Engineer: The target is a bacterial HIT domain-containing protein: MNSDFYCDSILSGRVPFVTIAESSGVLAFEHTQPTWEIHIVVIPKQHVRQLIEVQDAALFGEIFTLMSGIIMDRGFAETNYKIITNGGSYQSTQHLHFHLVSGKPLDPGNPAQSGEMMV

The starting minibinder is: QSIRILRLTPEEEAALIALRRLGREIIRIERLDPGSPEYEEVERRRQEVLLEALRRQQAEEAAAAGQ

Folding the sequences together gives this model.
Amino acid sequence: MNSDFYCDSILSGRVPFVTIAESSGVLAFEHTQPTWEIHIVVIPKQHVRQLIEVQDAALFGEIFTLMSGIIMDRGFAETNYKIITNGGSYQSTQHLHFHLVSGKPLDPGNPAQSGEMMV
Amino acid sequence: QSIRILRLTPEEEAALIALRRLGREIIRIERLDPGSPEYEEVERRRQEVLLEALRRQQAEEAAAAGQ
């Protein structure tokens, strides 16, 4: 068993978390260590480790449809947002995930606030 | 395909932003890894706000379905 927090805790239902959005194949929840005023993690429910391992392009459609829904429903299009996914050596958790962030960085001037150090 | 999105009131969102800032300041000042008692309490308070938002939304949906 790997140390994939997303699979072991959130997707398994072992630790109940209040999620902020969900579709049949995708889940969105608050980052446990947010570094932006609004910091949402979006994951496929299927265990896919990396961006390049996605076999079915429909999964990307579902991921971005859910993120677009959040952006529209929360009004981020009228303020600001970034969508970030870290790959290779920048990716610590080996479950494909996207960061949807909005508002100000919580550690301004810290290189981690550029999105390169978010795992 | 069904999609569920938790809607937050402006008050709920402001409370969560304040808690996220507080958690970040705890980490910075105390130089602690996540999981310190002080940080865990902030995380718990964030989950409470989200849970109450979910309960509010569920009640609104139930009322609408009963009409």

What does the site look like?

Analyst: The binder's N-terminal loop runs along a target strand at Ile20 and Glu22. Its two helices cover a nonpolar patch around target Val18 and loops from His31 to Glu37 and at Leu106, with arginines facing target Glu30, Glu37, Asp73 and Asp107. All structures and binding effects here are computed predictions, not experimental findings.

Engineer: Does a candidate with binder arginine 4 to serine, isoleucine 17 to asparagine and tyrosine 39 to serine outperform the start?

Analyst: No, it is predicted to underperform badly. Arg4 hydrogen-bonds to target Thr19, Ile17 rests on target Glu37 and Ile38, and Tyr39 engages target Thr32 and Gln33. The smaller or more polar replacements may weaken all these places, but no reliable pose emerges.

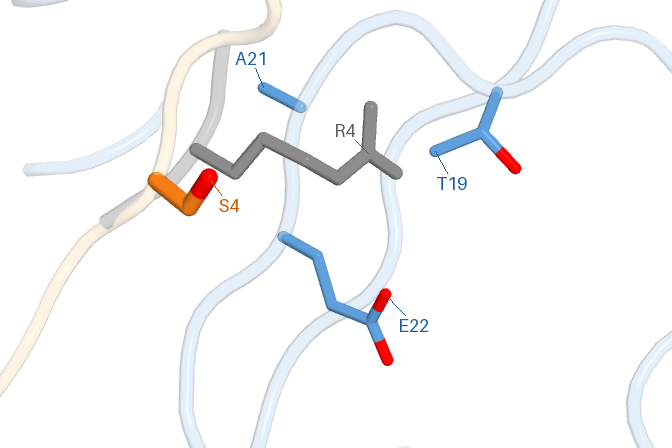
Arginine 4 to serine near target Thr19, Ala21 and Glu22, with the old side chain gray, the new orange and the target blue. Each close-up shows one of several predicted models, with close polar atoms joined by dashes; the description keeps to bonds found in a majority of the models.

Engineer: Would arginine 4 to glutamate with arginine 7 to tyrosine disrupt binding?

Analyst: Yes, predicted binding is severely disrupted, leaving the pose uncertain. Tyrosine cannot reproduce Arg7's salt bridge to target Asp73, and Glu4 would put negative charge near target Glu22. Either could hurt.

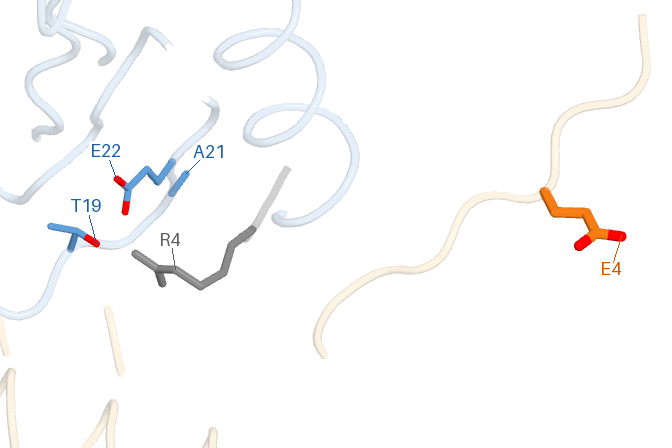
Arginine 4 to glutamate, laid onto the earlier pose, near target Thr19, Ala21 and Glu22.

Engineer: Is the effect of arginine 20 to methionine with arginine 46 to glutamine positive, negative or null?

Analyst: Negative, with weaker predicted binding and no dependable pose. Both arginines form salt bridges with target Glu30 and hydrogen-bond to target backbone. Neutral replacements probably leave that acid poorly compensated.

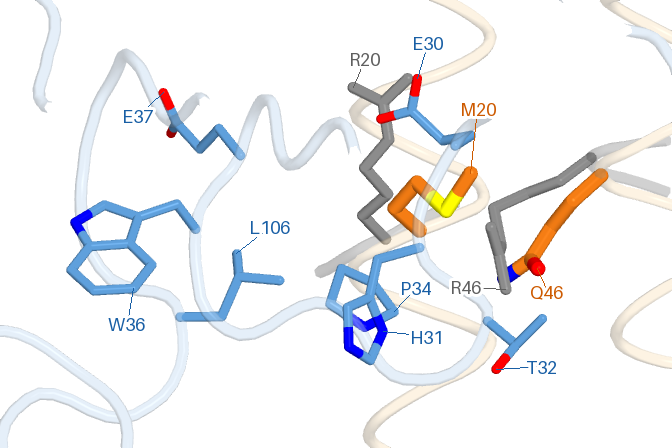
Arginine 20 to methionine and arginine 46 to glutamine around target Glu30, Pro34 and Glu37.

Engineer: Do isoleucine 29 to valine and glutamate 43 to phenylalanine improve or spoil binding?

Analyst: They improve it in the prediction, making this the running best. Glu43 only grazes target Thr32, whereas the phenylalanine ring lies against it, plausibly burying more surface. Position 29 has no lasting contact either way, though neither mutation is tested alone.

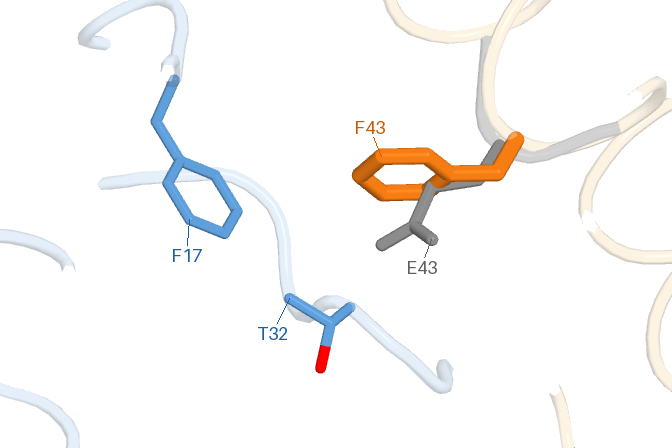
Glutamate 43 to phenylalanine beside target Phe17 and Thr32.

Engineer: Is binding preserved with arginine 21 to glutamine and arginine 46 to methionine?

Analyst: No, predicted binding is greatly reduced. Gln21 trades a salt bridge to target Glu37 for a hydrogen bond. Met46 still touches target Pro34 but loses the Glu30 bridge and the hydrogen bonds to the His31 and Thr32 backbone. Packing alone seems a poor substitute.

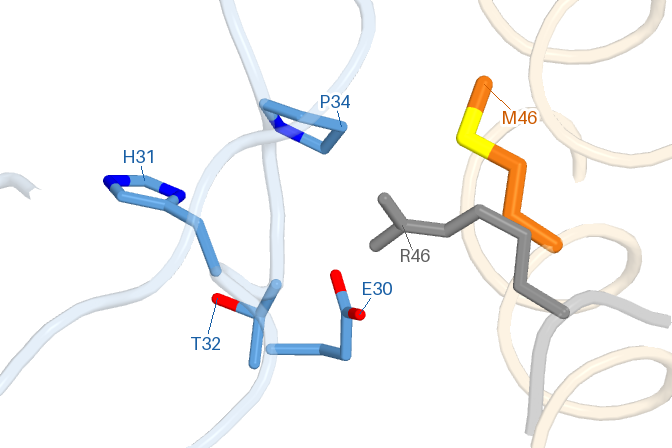
Arginine 46 to methionine near target Glu30, His31, Thr32 and Pro34.

Engineer: Does isoleucine 5 to lysine, with arginine 24 to histidine and phenylalanine 43 to isoleucine, beat the running best?

Analyst: No, it is predicted to fall far short. Lys5 gains a salt bridge to target Asp73, but His24 loses one to target Asp107, and Ile43 hardly reaches target Thr32. A new charge pair does not guarantee a net gain.

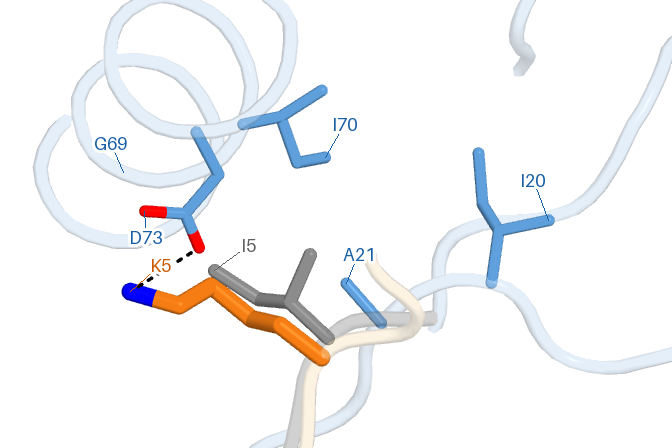
Isoleucine 5 to lysine near target Ala21, Gly69 and Asp73.

Engineer: Would isoleucine 27 to leucine with valine 49 to isoleucine disrupt binding?

Analyst: No, they enhance predicted binding, and both join the running best. Leu27 reaches target Gln33, which Ile27 does not steadily touch, and binder Arg28 gains a salt bridge to target Asp107. Leucine's different branching may fit better, although position 49, away from the target, could contribute indirectly.

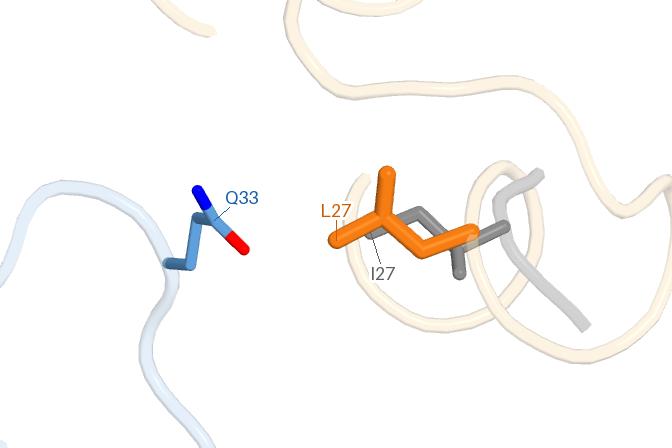
Isoleucine 27 to leucine beside target Gln33.

Engineer: What is the effect of arginine 24 to methionine with leucine 50 to methionine?

Analyst: Null, by prediction, so neither is kept. Met24 gives up the bridge to target Asp107 but lies against Thr35, Leu106 and Asp107, which may compensate. Met50 keeps leucine's contacts with target Val18 and Glu30.

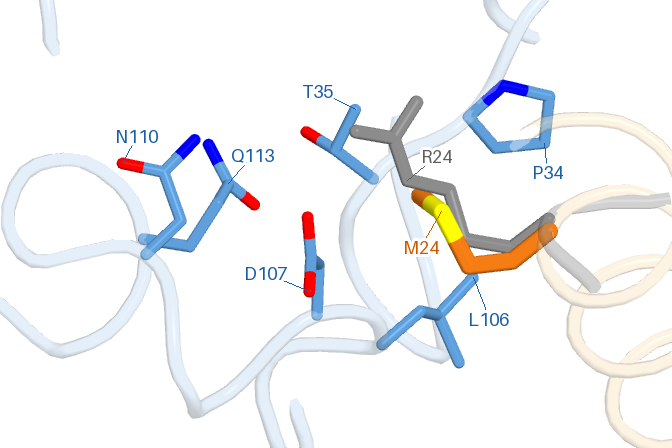
Arginine 24 to methionine near target Thr35, Leu106 and Asp107.

Engineer: Do isoleucine 3 to valine and isoleucine 17 to leucine help or harm binding?

Analyst: They seem to do neither in the model. Position 3 still only skims the target, and Leu17 meets target Glu37 as isoleucine does. Binder Glu13 loses its salt bridge to target Arg74 without evident net cost.

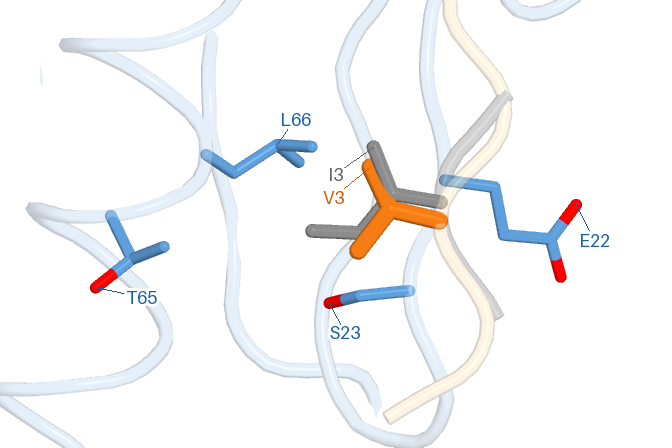
Isoleucine 3 to valine near target Glu22, Ser23 and Leu66.

Engineer: Does binding survive leucine 27 to tyrosine with leucine 50 to asparagine?

Analyst: It is predicted to drop sharply. The bulkier Tyr27 retains little contact with target Gln33. Asn50 hydrogen-bonds to target Glu30, but sets a polar amide against target Val18, where a nonpolar side chain probably fits better.

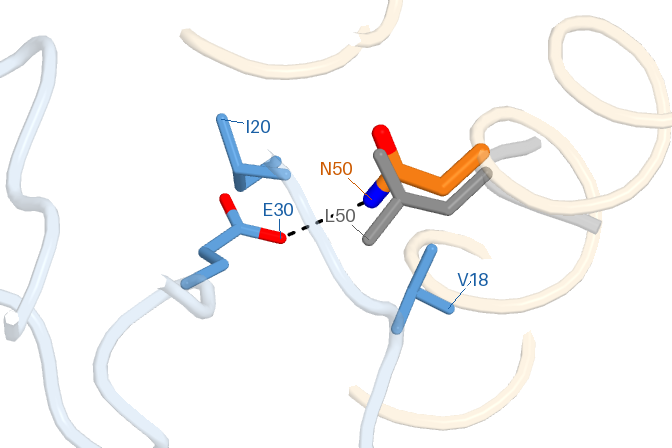
Leucine 50 to asparagine near target Val18, Ile20 and Glu30.

Engineer: Does isoleucine 3 to tyrosine with arginine 46 to leucine outperform the running best?

Analyst: No, modelled binding is far weaker, with no trustworthy pose. Ile3 makes only glancing contact, while leucine can supply neither Arg46's charge for target Glu30 nor its hydrogen bonds. I suspect position 46, though tyrosine's bulk could also matter.

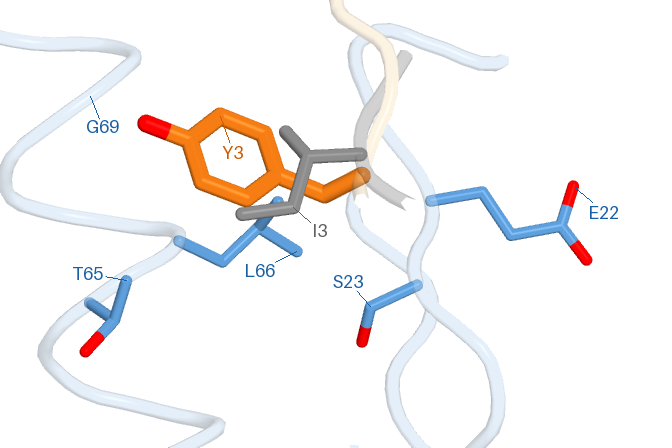
Isoleucine 3 to tyrosine near target Glu22, Ser23, Thr65 and Leu66.

Engineer: Would leucine 16 to valine, arginine 46 to tyrosine and leucine 50 to methionine disrupt binding?

Analyst: Yes, heavily, and the prediction settles on no clear pose. Met50 is tolerated in an earlier pairing, and Leu16 only brushes target Glu30. That suggests the loss of Arg46's polar network is the main cost.

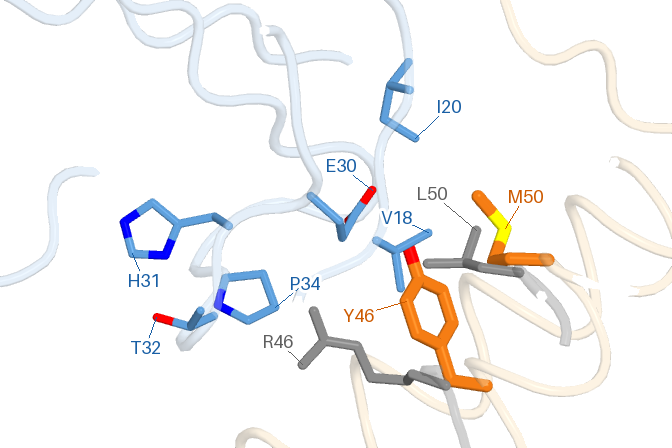
Arginine 46 to tyrosine and leucine 50 to methionine near target Val18, Glu30 and Pro34.

Engineer: Is isoleucine 3 to leucine with arginine 20 to histidine positive, negative or null?

Analyst: Null in the prediction, so the running best stays. His20 replaces the salt bridge to target Glu30 with a hydrogen bond, while still touching Pro34 and bonding to the Glu37 backbone. Leu3 settles against target Leu66. Keeping the same partners may matter more at position 20 than keeping the charge.

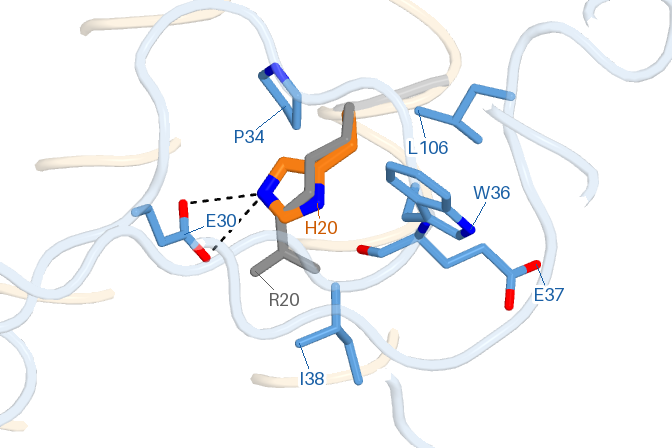
Arginine 20 to histidine near target Glu30, Pro34 and Glu37.

Engineer: Do serine 2 to leucine and glutamate 13 to tryptophan improve or spoil binding?

Analyst: They spoil predicted binding badly, and the pose becomes unreliable. Ser2 is peripheral, while Glu13 touches target Ile38 and pairs with target Arg74. Since that bridge vanishes earlier without apparent harm, tryptophan's bulk may be the larger problem.

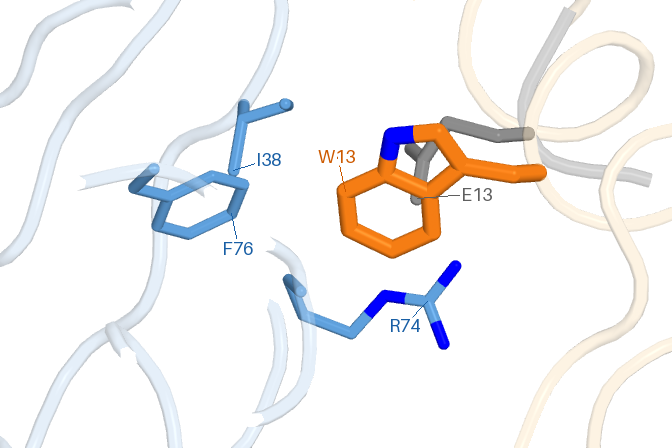
Glutamate 13 to tryptophan near target Ile38, Arg74 and Phe76.

Engineer: Is binding preserved with arginine 21 to valine, arginine 24 to glutamine and glutamine 47 to leucine?

Analyst: No, it is predicted to be much reduced, without a credible pose. The new side chains cannot form the salt bridges to target Glu37 and Asp107 or the hydrogen bond to target Val18's backbone. Their separate costs are unknown.

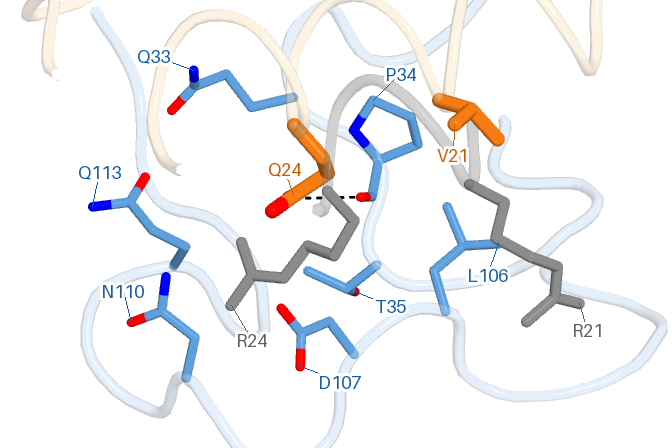
Arginine 24 to glutamine and arginine 21 to valine near target Thr35, Leu106 and Asp107.

Engineer: Does arginine 4 to valine with leucine 51 to lysine outperform the running best?

Analyst: No, it is predicted to underperform. Val4 keeps the backbone hydrogen bond to target Glu22, and Lys51 still touches target Val18. The contacts don't explain the decline, though a charge beside that nonpolar patch may be unfavorable.

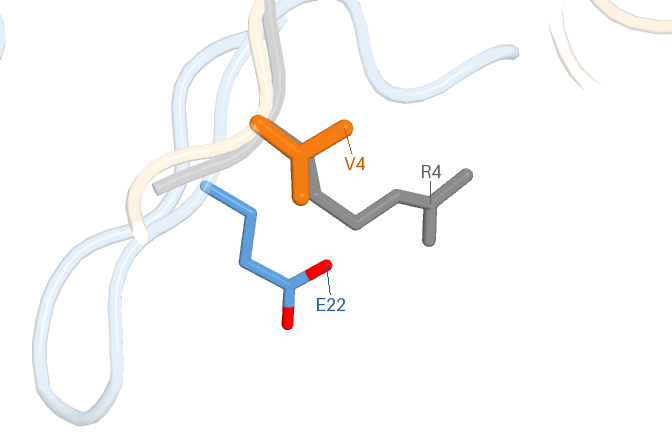
Arginine 4 to valine beside target Glu22.

Engineer: Would isoleucine 5 to glutamate with arginine 20 to lysine disrupt binding?

Analyst: Yes, predicted binding suffers greatly, with no convincing pose. Ile5 lies on target Gly69 and Asp73, so glutamate risks repulsion. Lys20 keeps the charge but may not span target Glu30 and the Glu37 backbone as arginine does.

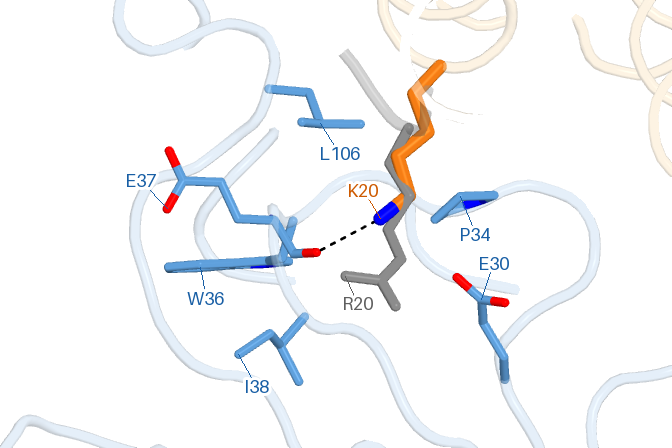
Arginine 20 to lysine near target Glu30, Pro34 and Glu37.

Engineer: What effect do isoleucine 3 to histidine and arginine 4 to serine have?

Analyst: A strongly negative one, by prediction. Yet His3 gains contact with target Ser23 and Leu66, and Ser4 keeps the backbone bond to target Glu22. These contacts leave the drop unexplained; perhaps Arg4's charge helps near this acidic surface.

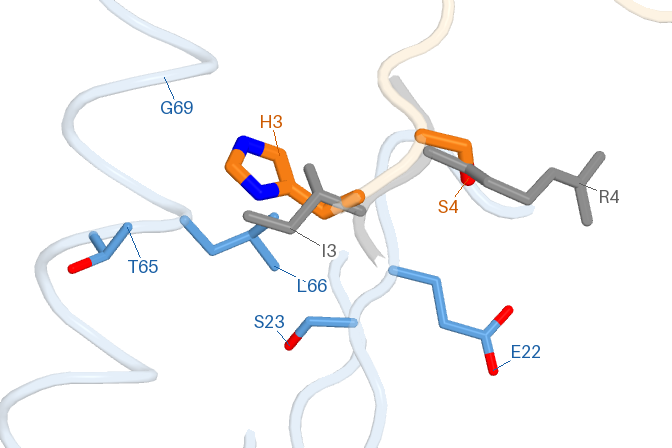
Arginine 4 to serine and isoleucine 3 to histidine near target Glu22, Ser23 and Leu66.

Engineer: Do glutamate 25 to arginine, glutamate 40 to glutamine and alanine 65 to serine improve or spoil binding?

Analyst: They improve predicted binding and enter the running best. None of these positions steadily touches the target, before or after, so contacts offer no explanation. A more positive binder may simply suit an acidic site.

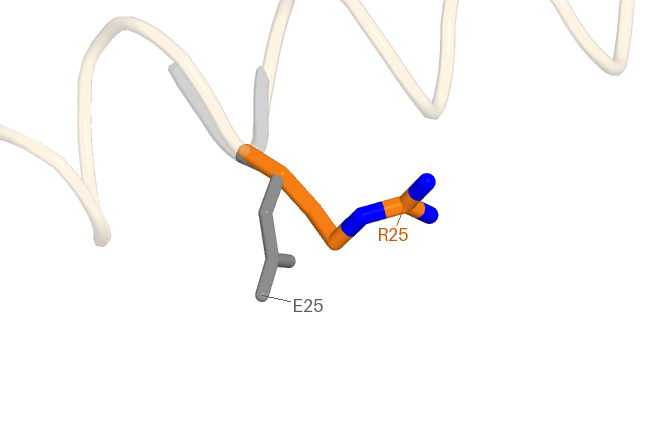
Glutamate 25 to arginine, with no target residue close enough to be drawn.

Engineer: Which design comes out best overall?

Analyst: That last candidate, predicted to bind far better than the start, with a confident interface. It carries Arg25, Leu27, Val29, Gln40, Phe43, Ile49 and Ser65: QSIRILRLTPEEEAALIALRRLGRRILRVERLDPGSPEYQEVFRRRQEILLEALRRQQAEEAAASGQ

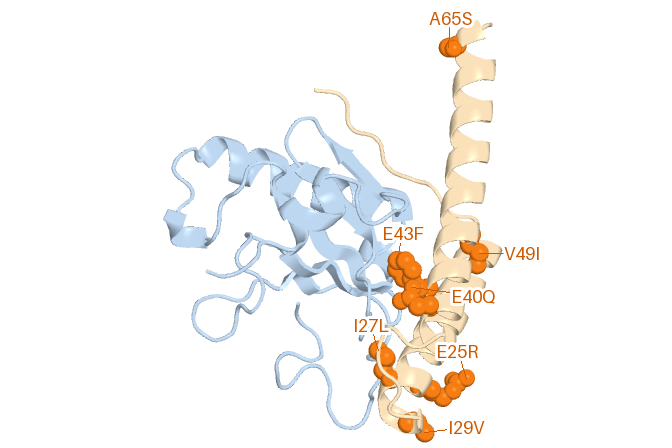
The final complex, with the target pale blue, the binder pale orange and side chains that differ from the start as orange spheres.

Engineer: What does this target want from a binder?

Analyst: The predictions favor positive side chains facing its acids: binder Arg20 and Arg46 at target Glu30, Arg21 at Glu37, and Arg24 and Arg28 at Asp107. Every candidate replacing Arg46, Arg21 or Arg4 fares worse, while histidine at 20 and methionine at 24 appear tolerated.

They also favor nonpolar packing, with binder Phe43 on target Thr32, Leu27 on Gln33, Ile17 on Glu37 and Ile38, and leucines 50, 51 and 54 on Val18. The binder's N-terminal backbone pairs with target Ile20 and Glu22.

They disfavor acids at binder positions 4 and 5, tryptophan at 13, and polar side chains at 50 and 51. Because the mutations always come in groups, each single-position preference remains an inference.